The target was a Peptidase C39 domain-containing protein from Paraburkholderia, and the binder was a three-digit-free minibinder of 93 residues. The structures and the binding effects described here were all computed, not measured, and would need experiments to confirm them; whether any of these designs really binds is unknown.

Target sequence: MQHVRQINANDCGIAVAAMLTGRAYRTTMRAAGFTPHREEGLYVSEMIALLSGLTGREWKEWKTVAAGRLTLRETAFPDGVAVVIGRRTGVPFGHWIAIRKGMAYDPELRAPLPMDDYPRGHWRVLRVVICGGP

Starting design: QSKTFNVKGMTEEEFFEFIKKLKSADEVLEALKEYIKTGLYASGGVSSSQKKEIRKFVRQLSRAEKGISLEIMIVMVIEFLEDLEEERKLLAQ

This is the structural model for those sequences.
């Protein structure tokens, strides 16, 4: 999976969708109806619709993870997922990353990192979006 | 040889302003190590569980340094230390 950096502070979800779908950043942003002026990040329902529309496959929220109970490094993920992570102290801002084959693809970084080397591995898992099947 | 920074006696806010002025991720990492040693550990109130988390975080930053810009390194250090301080305050209540 090719790593994609976010362009703006609130479009981490667009970068994640581009990484998971292999689509160009502009194509992904246009498909989402997402603009650089938007204050809030991509909602989970919007990520599901975006990934489903771009891939032609059903994506859904993964409900086996209790929101905020586990850290990122404590969670065993299916392969190729979009994850909202949050700081340990309950700060309300969520951040989208992608996870594939034990690698953390954080749109703020230049490259993906092994989970054991990811400095935000102690952040909490808030929401998870998985591919449900063909 | 790594550069040694004098950060002894800095408040957390003073330390944050200090690292924002540094010129490389390597300098930020070394300043963090000195702040842990001469500030956090010296002042007390850091549990053995928190010391384990601090050591893990420092190792992760050291390994990830090439993949992290200076700006993001500074942000990650600030985020970690803020979360640690909030946890310490909650335990002291």
């Amino acid at each position: 999976m090719q790593h994609v950096r976010q362009i703006n502070a609130n479009d981490c979800g667009i970068a994640v969708a581009a990484m998971l779908t292999g689509r160009a950043y502009r194509t992904t942003m246009r498909a989402a109806g997402f603009t650089p002026h938007r204050e809030e990040g991509l909602y989970v329902s919007e990520m599901i619709a975006l990934l489903s529309g771009l891939t032609g496959r059903e994506w859904k929220e993964w409900k086996t993870v209790a929101a905020g109970r586990l850290t990122l490094r404590e969670t065993a993920f299916p392969d190729g997922v979009a994850v909202v992570i949050g700081r340990r102290t309950g700060v309300p801002f969520g951040h989208w990353i992608a996870i594939r084959k034990g690698m953390a693809y954080d749109p703020e970084l230049r490259a993906p990192l092994p989970m054991d080397d990811y400095p935000r591995g102690h952040w909490r898992v808030l929401r998870v979006v998985i591919c449900g099947g063909p | 040889q790594s550069k040694t920074f004098n950060v002894k006696g800095m408040t957390e806010e003073e330390f944050f302003e200090f690292i924002k002025k540094l010129k490389s991720a390597d300098e930020v990492l070394e300043a963090l190590k000195e702040y842990i040693k001469t500030g956090l550990y010296a002042s007390g109130g850091v549990s053995s569980s928190q010391k384990k988390e601090i050591r893990k975080f420092v190792r992760q930053l050291s390994r990830a340094e090439k993949g992290i810009s200076l700006e993001i390194m500074i942000v990650m250090v600030i985020e970690f230390l803020e979360d640690l301080e909030e946890e310490r305050k909650l335990l002291a209540q």

The starting design laid its helices 3 and 4 against the target. The surface beneath them was rich in arginine (target Arg73, Arg87, Arg88 and Arg120), with two aspartates (Asp116 and Asp117) and a less polar patch around Leu109, Leu113 and Pro119. Binder helix 4 set Glu79, Glu82 and Asp83 among the arginines, while helix 3 placed Phe57, Leu61 and Ala64 near Pro119. Each candidate below was compared with the reference, the best design so far.

### Candidate 1: Ile72Phe and Glu79Met

Both substitutions fell on binder helix 4. Ile72 made only slight contact with target Glu108 and Leu109. Glu79 did more: it packed against Arg87 and Trp123, formed a salt bridge with Arg120, and its backbone hydrogen-bonded to Arg87. The result was a large predicted loss, and the reference stayed. The model gave no trustworthy placement for the pair. Methionine carries no charge, so it could not have replaced the salt bridge, a likely part of the problem.

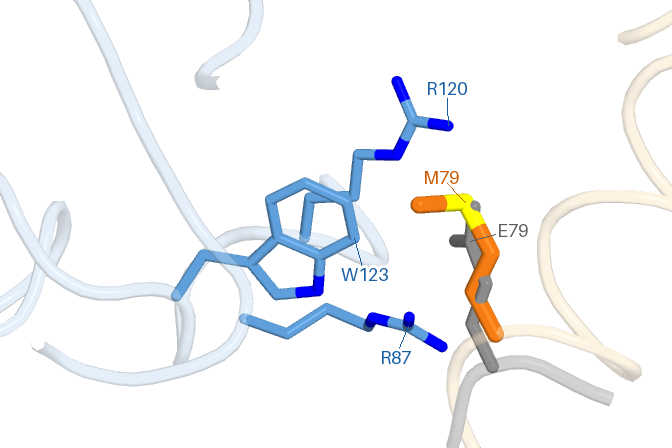
Close-up of Glu79Met near target Arg87, Arg120 and Trp123, with the old side chain gray, the new one orange and the target's residues blue. Here and below, any dashes link polar atoms that lie close in one sampled model; the text follows the consensus of the predictions, so the two can differ.

### Candidate 2: Phe57Lys and Asp83Tyr

Phe57, on helix 3, packed against target Pro119 and His122. Asp83, on helix 4, paired its charge with Arg87 and hydrogen-bonded to Thr89. The substitutions brought a large predicted loss, leaving the reference unchanged. Again the binder could not be placed reliably. Tyrosine lacks the negative charge that had faced Arg87, which probably hurt, though the two changes cannot be separated.

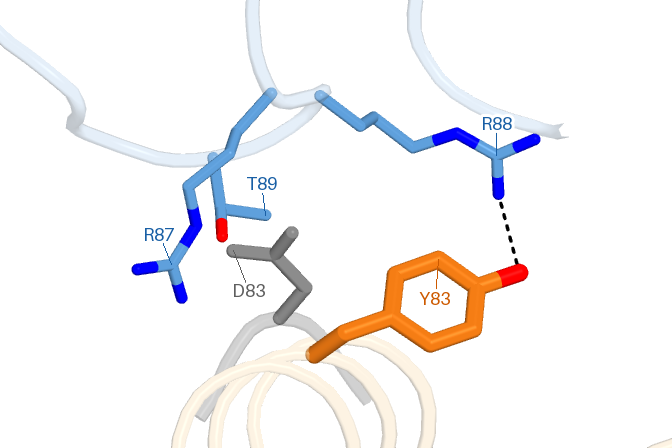
Close-up of Asp83Tyr with target Arg87, Arg88 and Thr89.

### Candidate 3: Glu53Tyr, Glu79Val and Glu82Asp

Here three acidic residues changed. Glu53, on helix 3, formed salt bridges with target Arg73 and Arg88; Glu79 held Arg120 and packed on Arg87 and Trp123; Glu82, on helix 4, paired with Arg87. A large predicted loss followed, so the reference was kept. No dependable pose emerged. Two of the three negative charges were gone, which plausibly weakened the hold on the arginines.

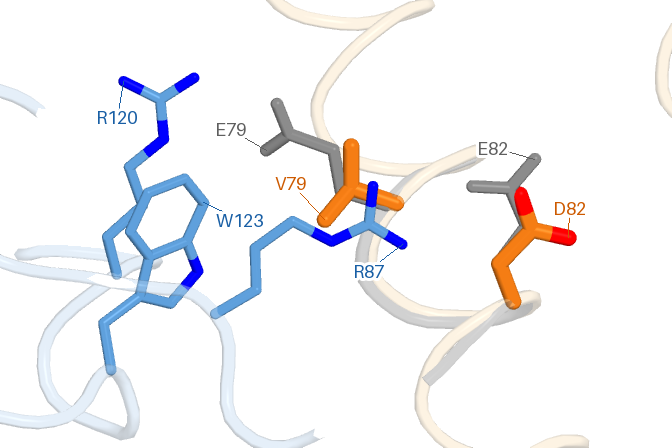
Close-up of Glu79Val and Glu82Asp, laid onto the earlier design's pose, with target Arg87, Arg120 and Trp123.

### Candidate 4: Leu61Gln, Gly67Glu and Glu86Arg

Leu61 packed on target Pro119 from helix 3. Gly67, at the end of that helix, shared a backbone-to-backbone hydrogen bond with Arg110, and Glu86, on helix 4, packed on Thr89. The prediction was a large loss, and the reference stood. With the pose uncertain, no new contacts could be read. Polar glutamine was probably a poorer partner for Pro119 than leucine, but any of the three may have contributed.

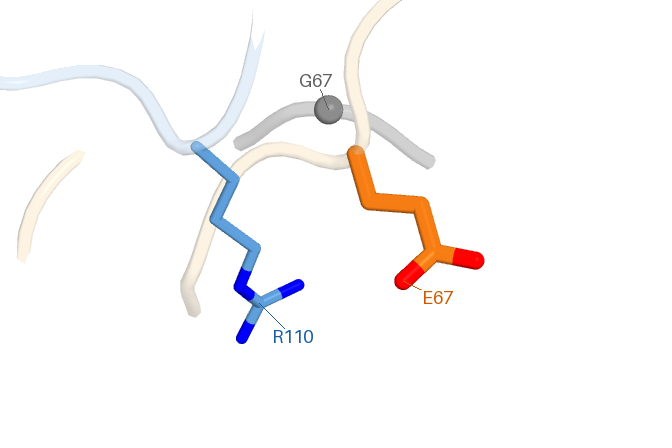
Close-up of Gly67Glu, laid onto the earlier design's pose, with target Arg110.

### Candidate 5: Lys56Gln, Phe57Ala and Asp83Arg

Lys56, on helix 3, packed on target Arg73 despite their like charges. Phe57 covered Pro119 and His122, and Asp83 bridged to Arg87. Together the substitutions gave a large predicted loss; the reference did not move. The modelled placement was unreliable. Arginine at 83 would have set positive charge against positive Arg87, a likely source of repulsion.

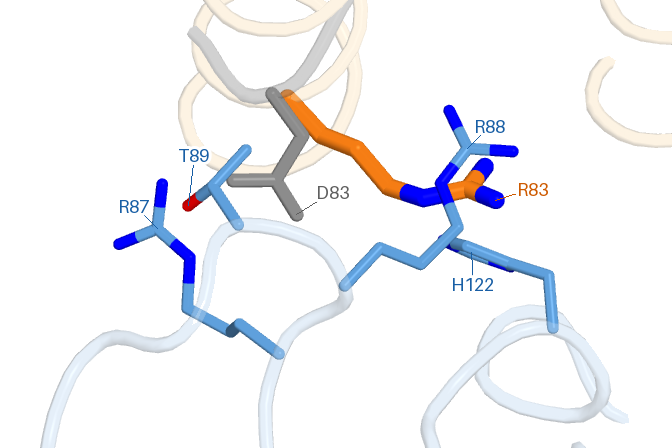
Close-up of Asp83Arg, laid onto the earlier design's pose, with target Arg87, Arg88, Thr89 and His122.

### Candidate 6: Leu61Tyr and Asp83Glu

Leu61 packed on target Pro119, and Asp83 both bridged to Arg87 and hydrogen-bonded to Thr89. This milder-looking pair also met a large predicted loss, and the reference remained. No credible pose was found. Since glutamate keeps the negative charge, size may have mattered at one position or both: each new side chain was larger than the old.

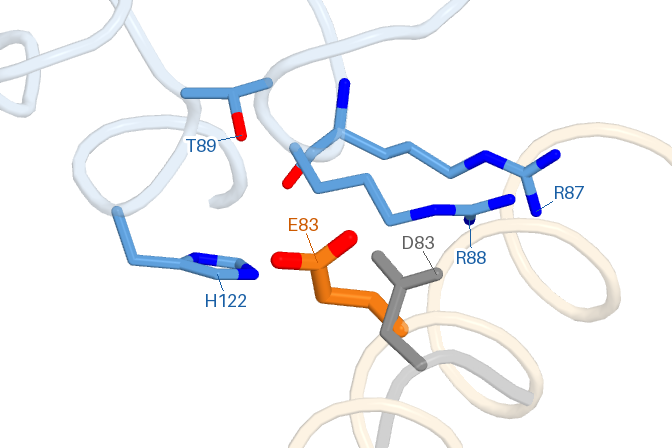
Close-up of Asp83Glu with target Arg87, Arg88, Thr89 and His122.

### Candidate 7: Lys56Arg and Glu87Leu

Lys56 lay against target Arg73, while Glu87, on helix 4, formed a salt bridge with Arg88. The outcome was a predicted gain, and both substitutions were carried into a new reference. Arg56 kept its packing on Arg73 and added a salt bridge with Asp116. Leu87 gave up its charge pairing and only grazed Arg88, and Ala64 no longer packed on Pro119. The new bridge to Asp116 may have outweighed those losses.

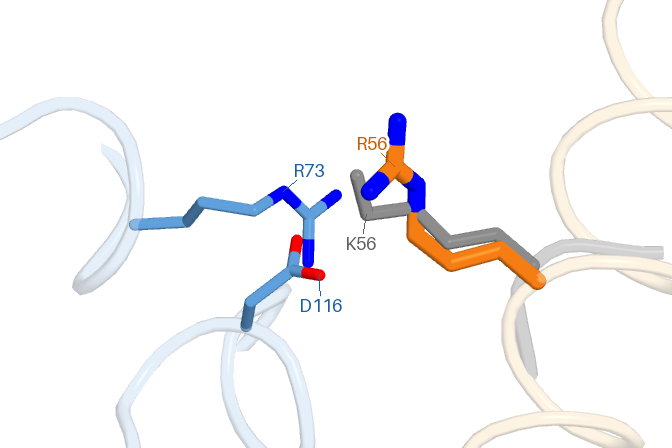
Close-up of Lys56Arg with target Arg73 and Asp116.

### Candidate 8: Ile68Val and Glu86Lys

Ile68, in the loop after helix 3, made slight contact with target Leu109, Arg110 and Pro119. Glu86 packed on Thr89. The change was a predicted loss, plain but not among the largest, and the reference held. Val68 lost its touch on Pro119, Lys86 still packed on Thr89, and Ala64 regained Pro119. These small shifts do not clearly explain the result.

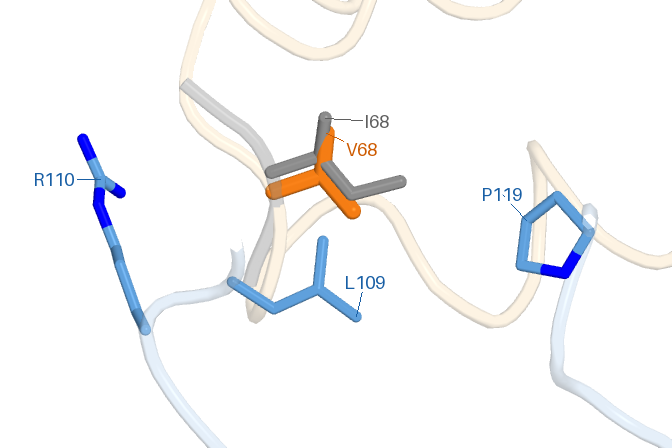
Close-up of Ile68Val with target Leu109, Arg110 and Pro119.

### Candidate 9: Lys21Gly, Gly67Leu and Glu71Ser

Lys21, on helix 1, and Glu71, on helix 4, had no steady contact with the target. Gly67 had only its backbone hydrogen bond with target Arg110. This candidate showed a predicted gain and became the reference with all three substitutions. Leu67 kept the backbone bond and packed on Ala111 and Leu113, while Arg63 lost its packing on Asp117. The added nonpolar contact is a plausible cause, but the other two changes were never tested apart from it.

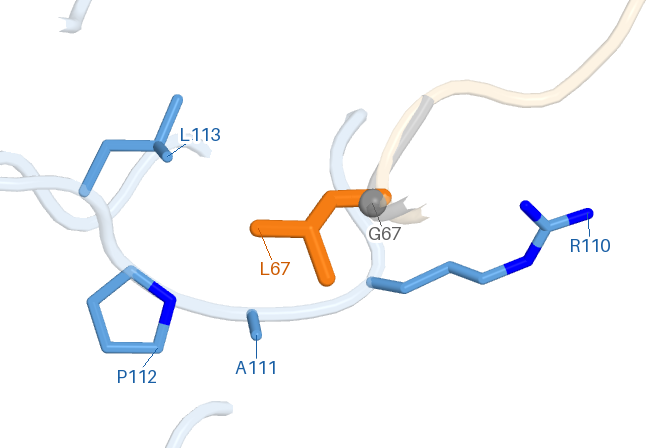
Close-up of Gly67Leu with target Arg110, Ala111, Pro112 and Leu113.

### Candidate 10: Glu17Ala and Met76Tyr

Glu17, on helix 1, touched nothing on the target. Met76, on helix 4, packed on target Pro119 and Arg120. The computed result was a large loss, and the reference was retained. Yet Tyr76 kept both contacts and added Leu109, Arg63 again packed on Asp117, and Phe80 packed on His122. Phe57 lost Pro119. The contacts do not account for so large a drop.

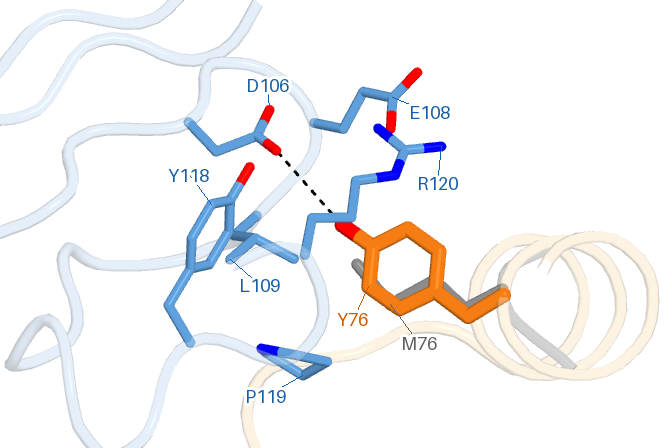
Close-up of Met76Tyr with target Asp106, Glu108, Leu109, Tyr118, Pro119 and Arg120.

### Candidate 11: Val75Lys and Met76Trp

These neighbors sat on helix 4. Val75 barely reached target Arg120, and Met76 packed on Pro119 and Arg120. The pair earned a predicted gain and was carried forward as the new reference. Lys75 formed a salt bridge with Glu108, though near like-charged Arg120. Trp76 packed on Asp106, Leu109, Tyr118, Pro119 and Arg120, and hydrogen-bonded to Glu108. Tryptophan's large aromatic surface probably helped, but Lys75 may share the credit.

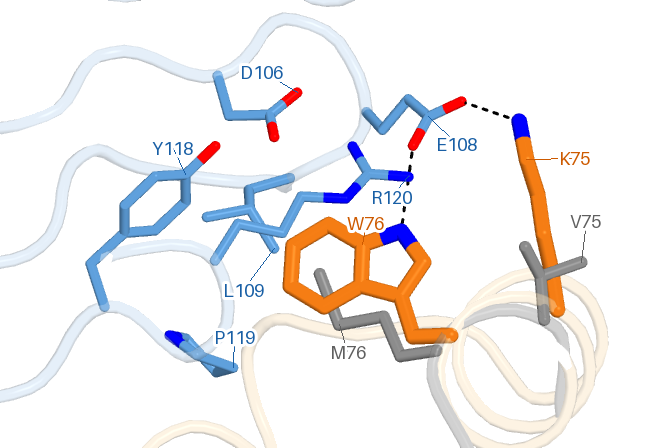
Close-up of Val75Lys and Met76Trp with target Asp106, Glu108, Leu109, Tyr118, Pro119 and Arg120.

### Candidate 12: Glu53Arg and Leu61Tyr

In this reference Glu53 bridged to target Arg88, and Leu61 packed on Pro119. A large predicted loss resulted; the reference was kept. Arg53 now faced Arg88 with like charge, Tyr61 had only weak contact with Pro119, and Leu87 lost its packing on Thr89. Tyrosine, bulkier and more polar than leucine, may have fitted poorly beside Pro119.

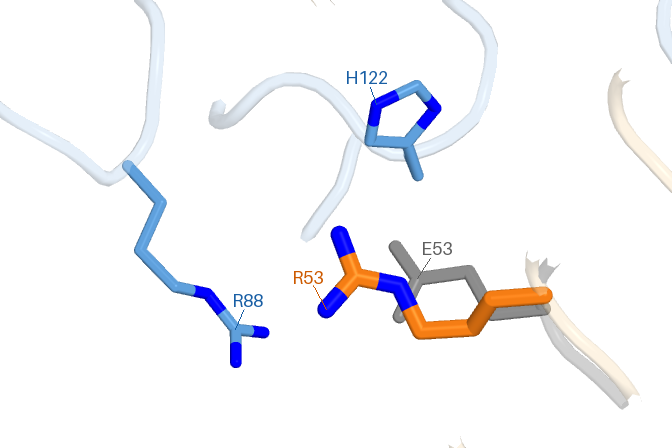
Close-up of Glu53Arg with target Arg88 and His122.

### Candidate 13: Phe57Arg and Lys75Arg

Phe57 packed on target Pro119 and His122, and Lys75 bridged to Glu108. The substitutions produced a large predicted loss, so the reference persisted. The model could not settle on a pose. Because arginine keeps the positive charge at 75, losing the aromatic ring at 57 is the likelier culprit, though this was not isolated.

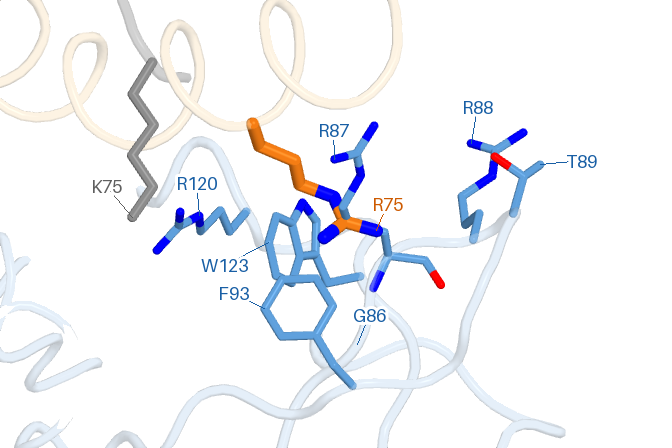
Close-up of Lys75Arg, laid onto the earlier design's pose, with target Gly86, Arg87, Arg88, Thr89, Phe93, Arg120 and Trp123.

### Candidate 14: Gly21Lys and Glu53Lys

Gly21 had no steady contact, while Glu53 bridged to target Arg88. There was practically no predicted change, and the reference stayed in place. Lys21 still touched nothing, Lys53 sat near like-charged Arg88, and Leu87 lost Thr89. The Glu53 salt bridge therefore seemed to contribute little to predicted binding.

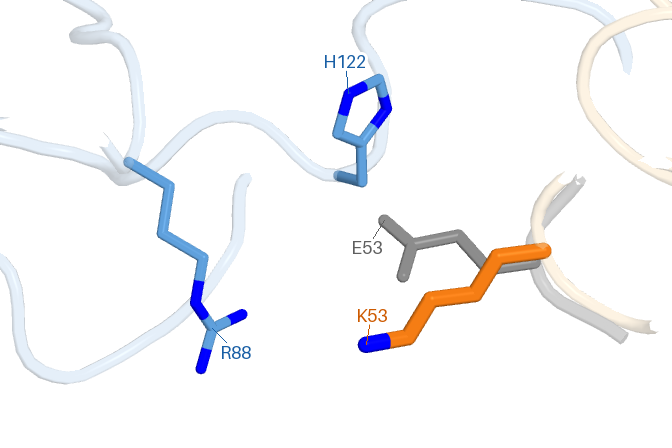
Close-up of Glu53Lys with target Arg88 and His122.

### Candidate 15: Glu79Val, Phe80Ile and Leu87Gln

All three lay on helix 4. Glu79 bridged to target Arg120 and packed on Arg87 and Trp123, Phe80 packed on His122, and Leu87 packed on Thr89. The outcome was a large predicted loss, with the reference unchanged. Val79 kept only Arg87, while Ile80 and Gln87 had no steady contacts. Gln60 also lost Tyr118, and Trp76 lost Asp106. The missing charge at 79 probably mattered, alongside the other lost contacts.

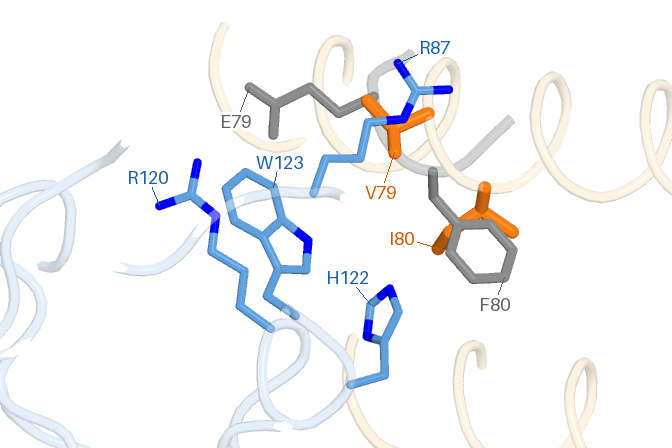
Close-up of Glu79Val and Phe80Ile with target Arg87, Arg120, His122 and Trp123.

### Candidate 16: Glu53Gln and Gln60Phe

Glu53 bridged to target Arg88. Gln60, on helix 3, used its side chain to hydrogen-bond to the backbone of Asp116 and packed on Asp117, Tyr118 and Pro119. The pair suffered a large predicted loss, and the reference survived. Gln53 touched nothing steadily. Phe60 packed on Leu109, Leu113 and Pro119, but contacts from Arg56 to Arg73, Leu61 to Pro119 and Arg63 to Asp117 vanished. Phenylalanine cannot replace glutamine's side-chain hydrogen bond, a probable cost.

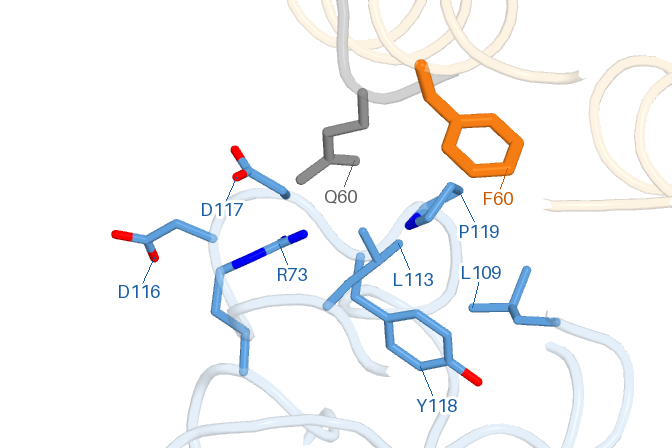
Close-up of Gln60Phe with target Arg73, Leu109, Leu113, Asp116, Asp117, Tyr118 and Pro119.

### The final design

The best design overall was the reference set by candidate 11, with a large predicted gain over the start. It carried Lys21Gly, Lys56Arg, Gly67Leu, Glu71Ser, Val75Lys, Met76Trp and Glu87Leu.

Final design: QSKTFNVKGMTEEEFFEFIKGLKSADEVLEALKEYIKTGLYASGGVSSSQKKEIRRFVRQLSRAEKLISLSIMIKWVIEFLEDLEELRKLLAQ

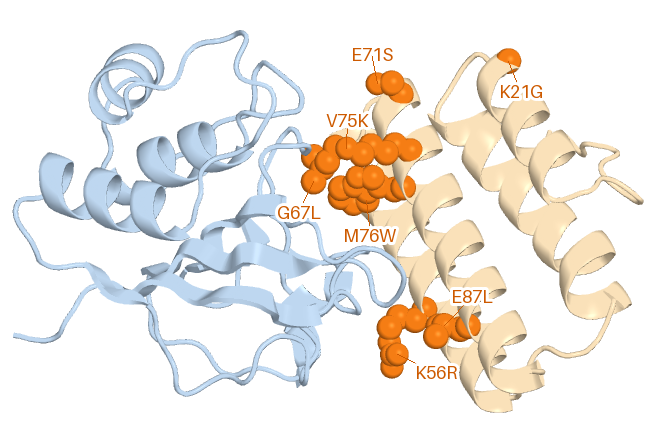
The whole final complex, with the target pale blue, the binder pale orange, and the side chains that differ from the start shown as orange spheres.

### What this target wants from a binder

The predictions favored acidic side chains facing the target's arginines: Glu79 toward Arg120, and Glu82 and Asp83 toward Arg87. Every replacement tried at these three positions came in a candidate with a large predicted loss, including the charge-keeping Asp83Glu, though always alongside other changes. Acidity was not needed everywhere: Glu53Lys cost almost nothing, and Glu87Leu was part of a gain.

Around Pro119, they favored Phe57 and Leu61. Lysine, alanine and arginine at 57, and glutamine and tyrosine at 61, all appeared in losing combinations. Nearby, Gln60 seemed best left polar, able to reach the backbone of Asp116.

The gains came with larger side chains that found new partners: Leu67 on Ala111 and Leu113, and Trp76 across Leu109 to Arg120, with Lys75 pairing with Glu108. Size alone was no guarantee, since Tyr76 fared badly in its pairing. Arg56 also came with a gain, but its bridge to Asp116 was absent from the final model, so its benefit is less certain.

What the predictions advise against is removing negative charge beside Arg87 and Arg120, or trading the nonpolar residues at 57 and 61 for polar or charged ones. Because nearly every substitution was tried in company, these are leanings to test one at a time.